Scientist: The target is an anti-sigma regulatory factor from Mycobacteriaceae.

Its sequence is: MVSYLDDSARFSRMRVAADALSATQIRVEFGSWLQRHFTLSAERFSDLLLAVNEALANAAEFAYTGTPQGGTMDVNAAYDFDSDTLAVTVNDHGRWRVPEPPPVGTSPYSIRGRGIPLMRALADDATIDATPHGTHVTLTWTHLMQSSRSTA

The starting minibinder is: DPVTSDDRISALRNLWLFKLALKDFRKLRKKAIKEGSPKAKIFKKNIKITKKSIKETEELMASGISKKEYQKKLKKATQTVNFLYKQLEKYS

Structure prediction before any mutation:
């Protein structure tokens, strides 16, 4: 693990194994980082944690399908004071199947694709850029610290 | 034997999947009623199941029950999530 950067504006975990154990560990560390540096409502904290969990799960479960030794993922969070915006990125270098448009007669409600709708429901913005060389997820929350001026 | 972080996240995930399904079934039911489709009855039934599942999942998440009982209820909720999303696939 090349980078372990935690301060009041940044959280970074680089080249972490893209597997279930590492995804769980990063989620726990991210939750702790949020609690140390931000005053968030219980609802906002839960939304952040679950959305990031879904992005990590996608990388761990789907990015390296058919690659027995697996691969890595990069996780970065950055808080911008001027815009009160948190952006979290989860990048892998695998070959994630691009979600196909549903064929004629096939529902877009497939359980297999359920993580993407969750990310979009939980984040203020969610960008998923799936390429043959990796998937790049960016989750964004604006007005992060709106609840209290004394803690901002 | 305490409930793990993974189990708590799985329950929260099920709750949100139920909320998304509820939104989609309500949209589909409204369309089916407007079109006079017999599918409106199917969507009404699935809305009822989804509302019950939301309440049960909220109760689970607020409970102080053992890990074993939590995982049992979580497994049942996950099965219901899968059923509802197959219903959405089938009838949408």
């Amino acid at each position: 693990m090349v980078s372990y950067l935690d301060d009041s504006a940044r959280f970074s975990r680089m080249r972490v194994a893209a597997d279930a154990l590492s995804a769980t560990q990063i989620r726990v560390e991210f939750g702790s980082w949020l609690q140390r540096h931000f005053t968030l409502s219980a609802e906002r904290f839960s939304d952040l944690l679950l959305a990031v969990n879904e992005a990590l799960a996608n990388a761990a479960e789907f990015a390296y399908t058919g690659t027995p030794q697996g691969g890595t993922m990069d996780v970065n969070a950055a808080y911008d004071f001027d815009s009160d915006t948190l952006a979290v990125t989860v990048n892998d270098h695998g070959r994630w199947r691009v979600p196909e448009p549903p064929p004629v007669g096939t529902s877009p409600y497939s359980i297999r694709g359920r993580g993407i709708p969750l990310m979009r429901a939980l984040a203020d913005d969610a960008t998923i850029d799936a390429t043959p060389h990796g998937t790049h997820v960016t989750l964004t929350w604006t007005h992060l610290m709106q609840s209290s001026r004394s803690t901002a | 034997d305490p409930v793990t972080s993974d189990d708590r996240i799985s329950a929260l995930r099920n709750l949100w999947l139920f909320k998304l399904a509820l939104k989609d079934f309500r949209k589909l039911r409204k369309k089916a009623i407007k079109e006079g489709s017999p599918k409106a009855k199917i969507f009404k039934k699935n809305i009822k199941i989804t509302k019950k599942s939301i309440k049960e999942t909220e109760e689970l998440m607020a409970s102080g029950i053992s890990k074993k009982e939590y995982q049992k209820k979580l497994k049942k909720a996950t099965q219901t999530v899968n059923f509802l999303y197959k219903q959405l696939e089938k009838y949408s």

Colleague: Every structure and outcome here is a computed prediction, with no measurement of binding behind it.

Scientist: The first round changes the binder's arginine 13 to glutamate and glycine 64 to asparagine. What happens?

Colleague: Predicted binding is far weaker, so the starting sequence remains the working design. Arg13, on the binder's first helix, lies against the target's Leu50 and Leu118 and forms a salt bridge with its Glu54. Glutamate would put like charges together there, and the variant has no reliable placement on the target. The binder's Gly64 sits in a loop without lasting target contact, but this pair of swaps cannot separate the two effects.

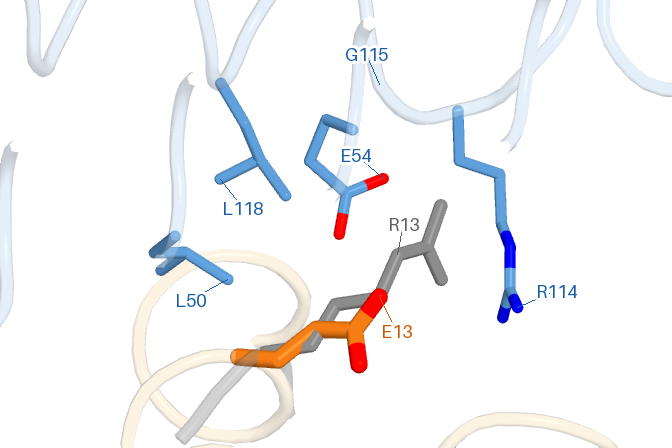
Arginine 13 to glutamate near the target's Leu50, Glu54 and Leu118, with the old side chain gray, the new one orange and target residues blue. These views use one predicted model apiece and draw its polar contacts as dashes; the text counts only contacts that most of the models share.

Scientist: What about isoleucine 9 to aspartate with tyrosine 85 to valine?

Colleague: The modelled interface deteriorates severely, leaving no dependable bound arrangement. The binder's Ile9, on the first helix, normally rests on the target's Leu49 and Leu50, while its Tyr85, on the third, meets the target's Ile111. Burying a charge against leucines is costly, and valine has much less reach than tyrosine, so either swap could be responsible.

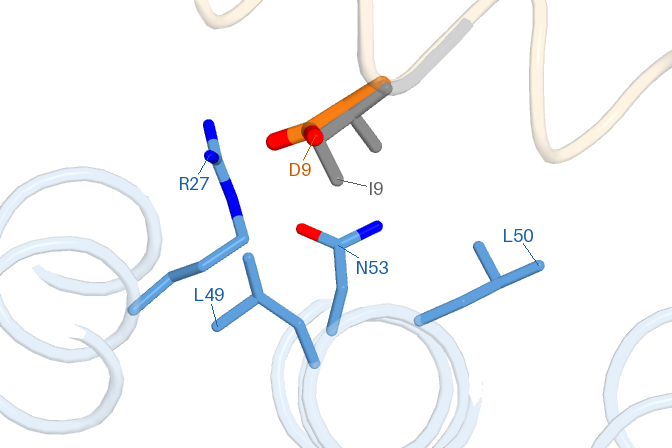
Isoleucine 9 to aspartate, overlaid on the earlier design's pose, with the target's Arg27, Leu49, Leu50 and Asn53.

Scientist: And isoleucine 9 to arginine, together with glutamate 89 to lysine?

Colleague: Predicted binding is much weaker, and the binder's position becomes uncertain. Arginine brings a long, charged side chain to the leucine patch that isoleucine covers. On the binder's third helix, lysine reverses the charge of a residue touching the target's Ser107, Tyr109 and Ser110. The patch may dislike charge of either sign, though the accompanying swaps leave that unproven.

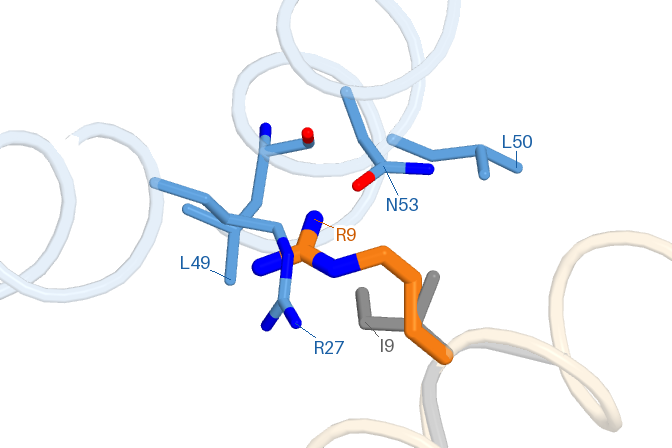
Isoleucine 9 to arginine, superimposed on the earlier design's pose, beside the target's Leu49 and Leu50.

Scientist: How does the design fare with leucine 17 to proline and leucine 88 to phenylalanine?

Colleague: Its modelled interface deteriorates sharply, with no trustworthy docking. In the working design, Leu17 contacts the target's Arg114 and Leu118, and the binder's Leu88 leans on the target's Tyr109. Proline lacks the backbone hydrogen that a helix needs, so it may distort the first helix. The bulkier phenylalanine could also fit poorly.

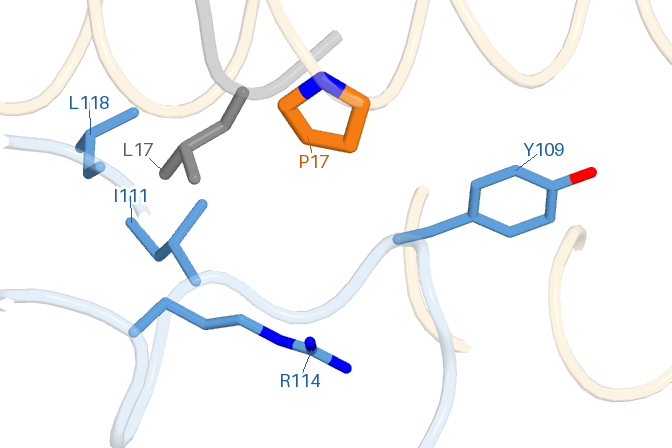
Leucine 17 to proline, with the target's Tyr109, Ile111, Arg114 and Leu118.

Scientist: Next come leucine 12 to valine and leucine 20 to arginine.

Colleague: Together they make predicted binding far weaker. Both sit on the binder's first helix, where position 12 meets the target's Ser46 and Leu50, and position 20 its Pro117 and Leu118. Valine is shorter and less comfortable in a helix, while arginine brings charge to a nonpolar surface. Either might explain why the variant finds no convincing position.

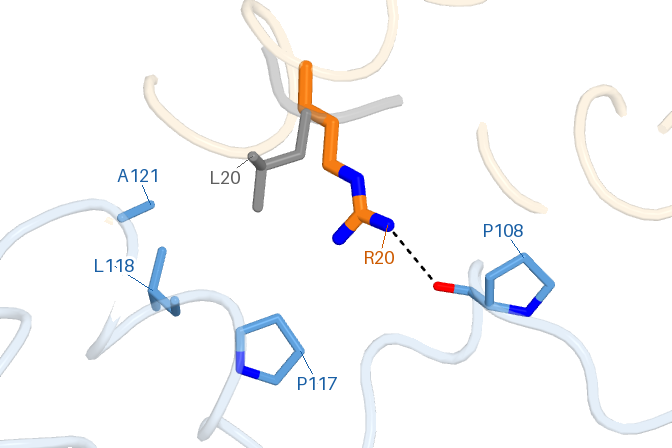
Leucine 20 to arginine beside the target's Pro117, Leu118 and Ala121.

Scientist: What does arginine 13 to isoleucine do alone?

Colleague: Predicted binding is far weaker, and no clear bound arrangement emerges. Isoleucine could in principle suit the target's Leu50 and Leu118, but it has neither arginine's length nor a charge to pair with the target's Glu54. Hydrophobic character alone seems insufficient here.

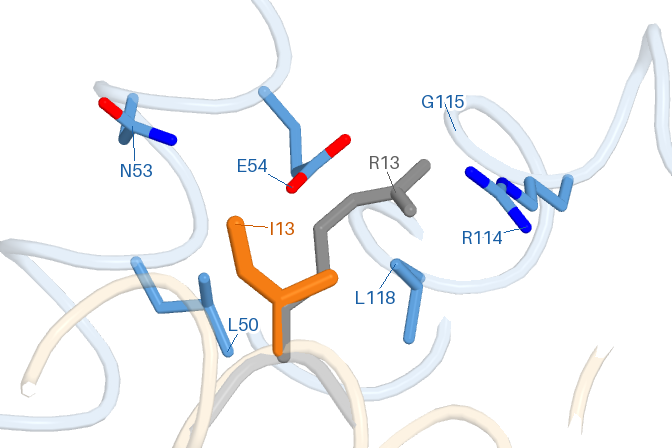
Arginine 13 to isoleucine, overlaid on the earlier design's pose, near the target's Leu50, Glu54 and Leu118.

Scientist: Suppose arginine 13 to isoleucine comes with leucine 88 to valine.

Colleague: The modelled interface deteriorates greatly against the working design, again without a reliable placement. The salt bridge cannot form, and valine may fall short of the target's Tyr109. Since the swap at position 13 is so damaging alone, this round says little about position 88.

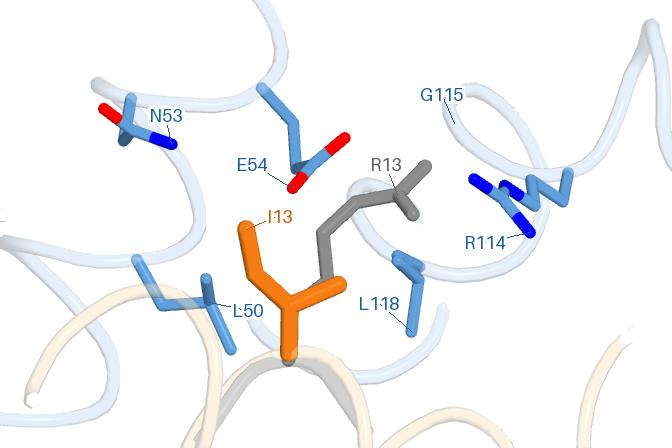
Arginine 13 to isoleucine in the double variant, set on the earlier design's pose, with the target's Leu50, Glu54 and Leu118.

Scientist: And arginine 13 to glutamate by itself?

Colleague: Much weaker predicted binding follows, with the binder's placement unresolved. This swap therefore needs no help from the first round's loop change to do harm. The likely reason is that attraction to the target's Glu54 becomes repulsion, while the shorter side chain covers less of the neighbouring leucines. The working design is still the starting sequence.

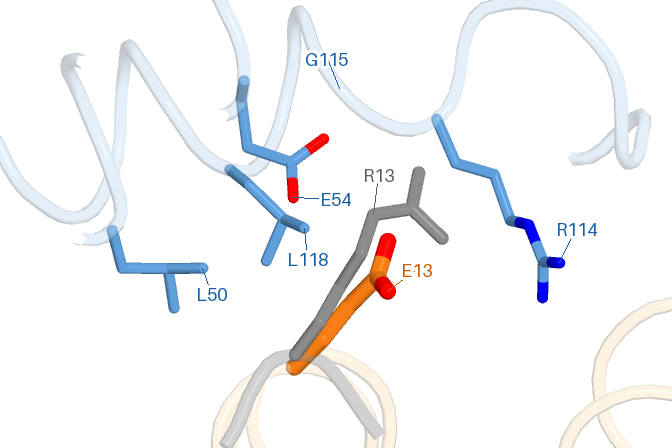
Arginine 13 to glutamate as a single swap, near the target's Leu50, Glu54 and Leu118.

Scientist: What comes of phenylalanine 25 to methionine and asparagine 82 to aspartate?

Colleague: The modelled interface improves greatly, and both swaps enter the working design. Asn82, on the binder's third helix, only grazes the target's Ile111, whereas the similarly sized but negative aspartate forms a salt bridge with its Arg114. Position 25, on the first helix, has no stable target contact before or after.

Elsewhere, the target's Tyr109 gains a hydrogen bond from the binder's Asp24 and packing from the binder's Tyr85, while the binder's Glu89 loses touch with the target's Ser110. The new salt bridge is a plausible source of the gain, but methionine may contribute by adjusting how the helices sit.

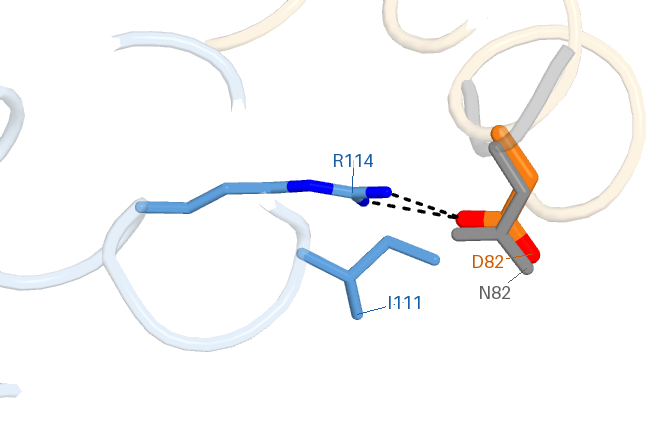
Asparagine 82 to aspartate, with the target's Ile111 and Arg114.

Scientist: How about aspartate 24 to glutamate?

Colleague: Predicted binding is essentially unchanged, so aspartate stays. From the binder's first helix, either residue lies against the target's Tyr109 and hydrogen bonds to it. The site appears to accommodate the extra carbon without profiting from it.

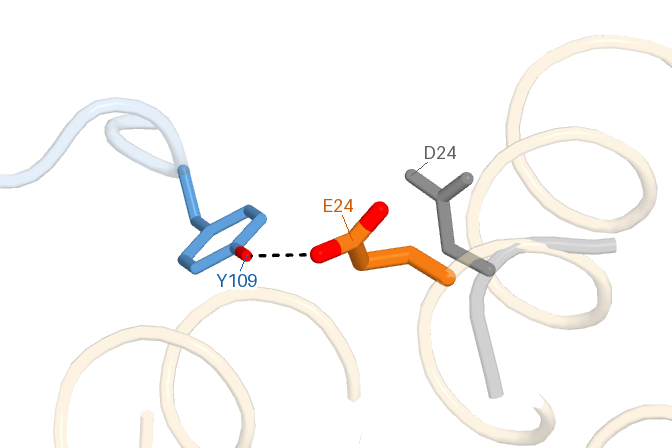
Aspartate 24 to glutamate beside the target's Tyr109.

Scientist: What follows from lysine 34 to alanine?

Colleague: Predicted binding is stronger, and the alanine is kept. Neither residue holds a contact with the target from this spot on the first helix, although the binder's Asp6 now nestles against the target's Thr24. Alanine favors helices and might steady this one, but the contacts offer no direct explanation.

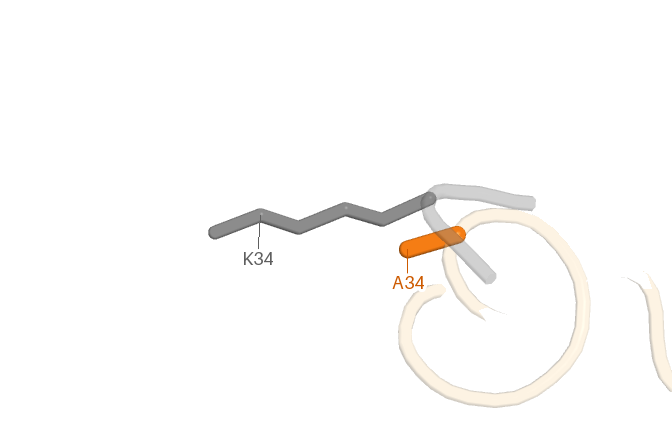
Lysine 34 to alanine, with no target residue near enough to be drawn.

Scientist: Then lysine 31 to glutamate, paired with glutamate 58 to lysine?

Colleague: The modelled interface improves, and the working design takes both. These positions lie on the binder's first and second helices, and neither engages the target consistently in either form. Rearranged charges might benefit the binder's own fold, but the contacts do not account for the gain, and neither swap can be credited alone.

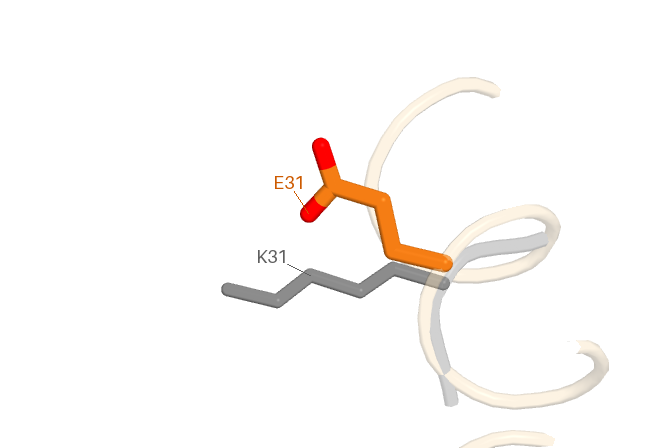
Lysine 31 to glutamate, with no target residue within drawing range.

Scientist: What is the effect of isoleucine 9 to glutamine and aspartate 82 to proline?

Colleague: Predicted binding becomes far weaker, with no credible docking. The working design's Ile9 fits among the target's Arg27, Leu49, Leu50 and Asn53, and polar glutamine probably covers those leucines less well. Proline removes the charge that pairs with the target's Arg114 and may bend the third helix. Both ends of the interface are altered, so the blame cannot be divided.

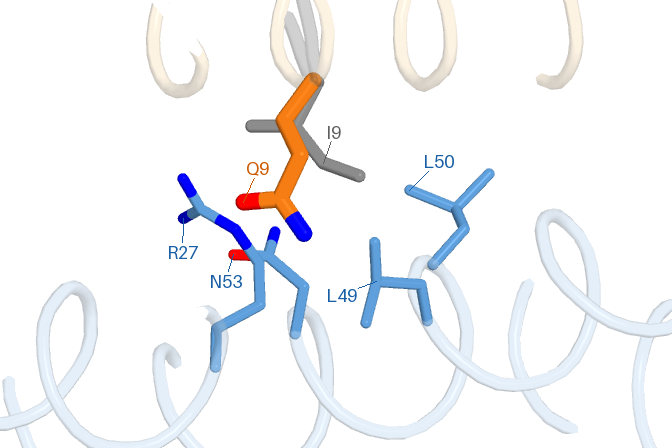
Isoleucine 9 to glutamine, placed on the earlier design's pose, among the target's Arg27, Leu49, Leu50 and Asn53.

Scientist: Now take arginine 13 to glutamate with tyrosine 85 to phenylalanine.

Colleague: The modelled interface deteriorates badly. This time the contacts can be read: the binder's Glu13 sits close to the target's Glu54, negative beside negative, which supports the earlier inference of repulsion. At position 85, phenylalanine keeps tyrosine's contact with the target's Tyr109 but not the one with its Arg114. The binder's Ser5 also loses a backbone hydrogen bond to the target's Arg27. Given its effect alone, the charge reversal is the likelier main cause.

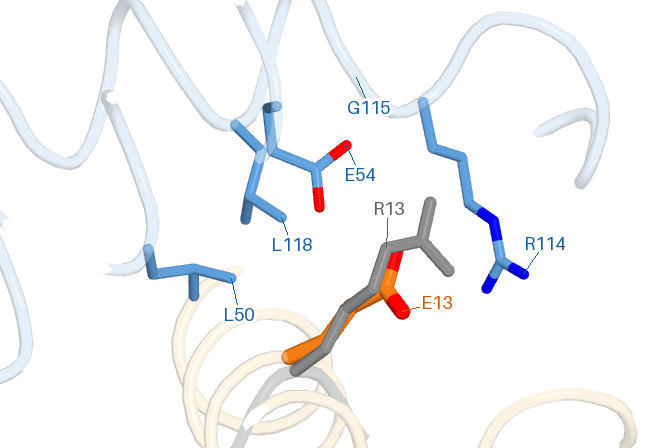
Arginine 13 to glutamate, shown with the target's Leu50, Glu54, Arg114 and Leu118.

Scientist: What about aspartate 6 to glycine and arginine 13 to asparagine?

Colleague: Predicted binding is much weaker, and the complex has no well-defined arrangement. The binder's Asp6, early in the first helix, touches and hydrogen bonds to the target's Thr24 and forms a salt bridge with its Arg27. Glycine has no side chain for those jobs, and short, neutral asparagine cannot replace the charge pairing with the target's Glu54. Both losses may contribute.

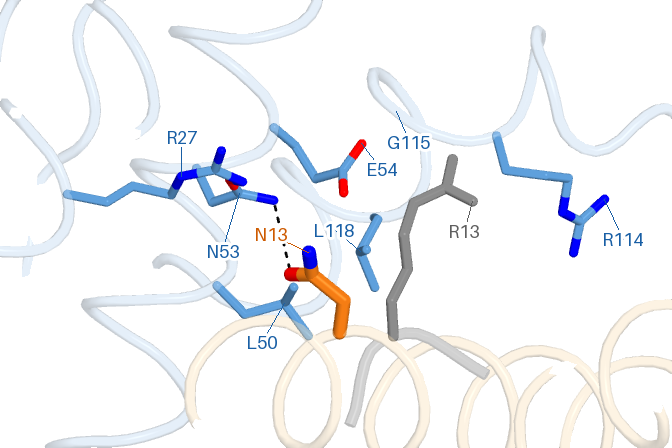
Arginine 13 to asparagine near the target's Leu50, Asn53, Glu54 and Leu118.

Scientist: How does tryptophan 16 to glutamate turn out?

Colleague: The modelled interface deteriorates steeply. Tryptophan's broad ring reaches from the first helix across the target's Leu50 and Leu122, while glutamate meets only the latter. Other contacts go too: the binder's Ser5 loses its backbone hydrogen bond to target Arg27, its Asp6 stops packing against target Thr24, and its Asp24 no longer hydrogen bonds to target Tyr109. This suggests that the large hydrophobic side chain helps seat the whole helix.

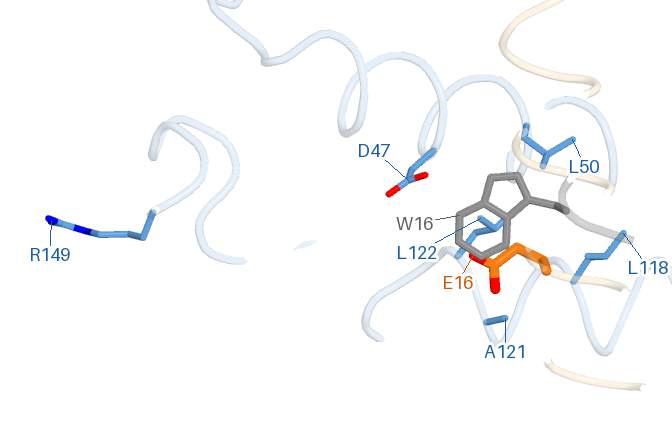
Tryptophan 16 to glutamate, with the target's Asp47, Leu50, Leu118 and Leu122.

Scientist: And leucine 88 to valine with glutamate 89 to phenylalanine?

Colleague: Predicted binding is weaker, so neither is kept. On the third helix, valine gives up leucine's contact with the target's Tyr109. Phenylalanine keeps glutamate's contact with the target's Ser107 and also reaches its Pro108 and Tyr109. The target's Ile111 gains packing from the binder's Leu17 and Val81, and its backbone accepts a hydrogen bond from the binder's Arg13.

However, the binder's Asp24 lets go of target Tyr109, and its Asp82 loses the salt bridge to target Arg114. The new contacts apparently do not make up for those displaced.

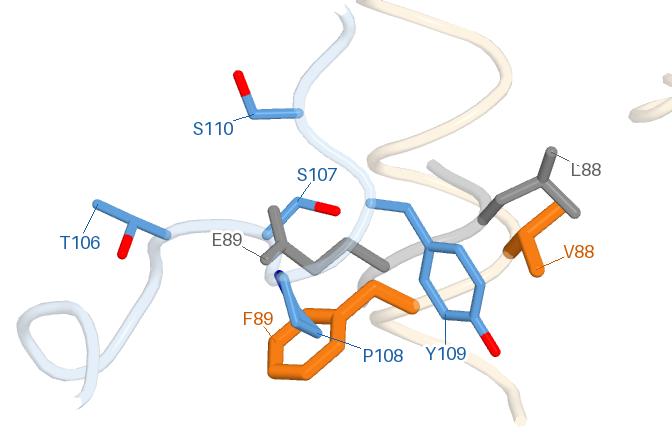
Glutamate 89 to phenylalanine and leucine 88 to valine, beside the target's Ser107, Pro108 and Tyr109.

Scientist: Which design comes out best overall?

Colleague: The one combining phenylalanine 25 to methionine, lysine 31 to glutamate, lysine 34 to alanine, glutamate 58 to lysine and asparagine 82 to aspartate. Its predicted binding is far stronger than the starting design's, and its interface is modelled with confidence.

Its sequence is: DPVTSDDRISALRNLWLFKLALKDMRKLRKEAIAEGSPKAKIFKKNIKITKKSIKETKELMASGISKKEYQKKLKKATQTVDFLYKQLEKYS

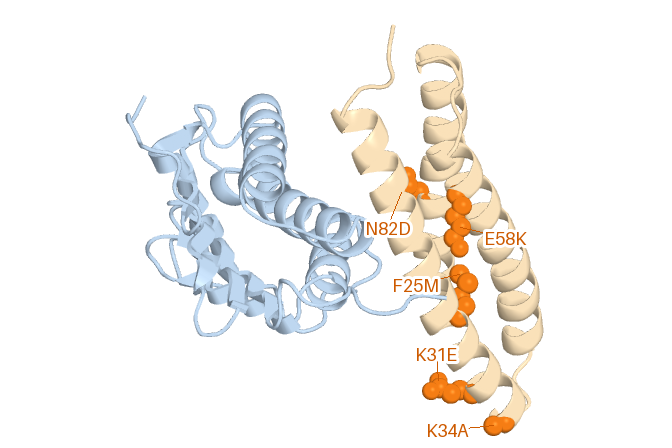
The whole final complex, with the target pale blue, the binder pale orange and side chains that differ from the start as orange spheres.

Scientist: So what does this target want from a binder?

Colleague: The predictions favor a helix with a hydrophobic face, here Ile9, Leu12, Trp16, Leu17 and Leu20, covering the target's Leu49, Leu50, Pro117, Leu118 and Leu122. Single swaps make the clearest case for the binder's bulky Trp16 and for its long, positive Arg13 opposite the target's Glu54.

Around that core, the favored design places acidic side chains at position 6 for the target's Arg27, at 82 for its Arg114, and at 24, where aspartate or glutamate serves, for its Tyr109. The binder's Tyr85 and Leu88 also rest against that tyrosine. Changes away from the interface can help too, for less evident reasons.

The predictions argue against an acidic or shorter neutral residue at 13 and against glutamate at 16. With less certainty, because those swaps come in pairs, they also discourage polar or charged residues at 9 and 20, proline in the contacting helices, and extra packing gained at the expense of existing salt bridges and hydrogen bonds.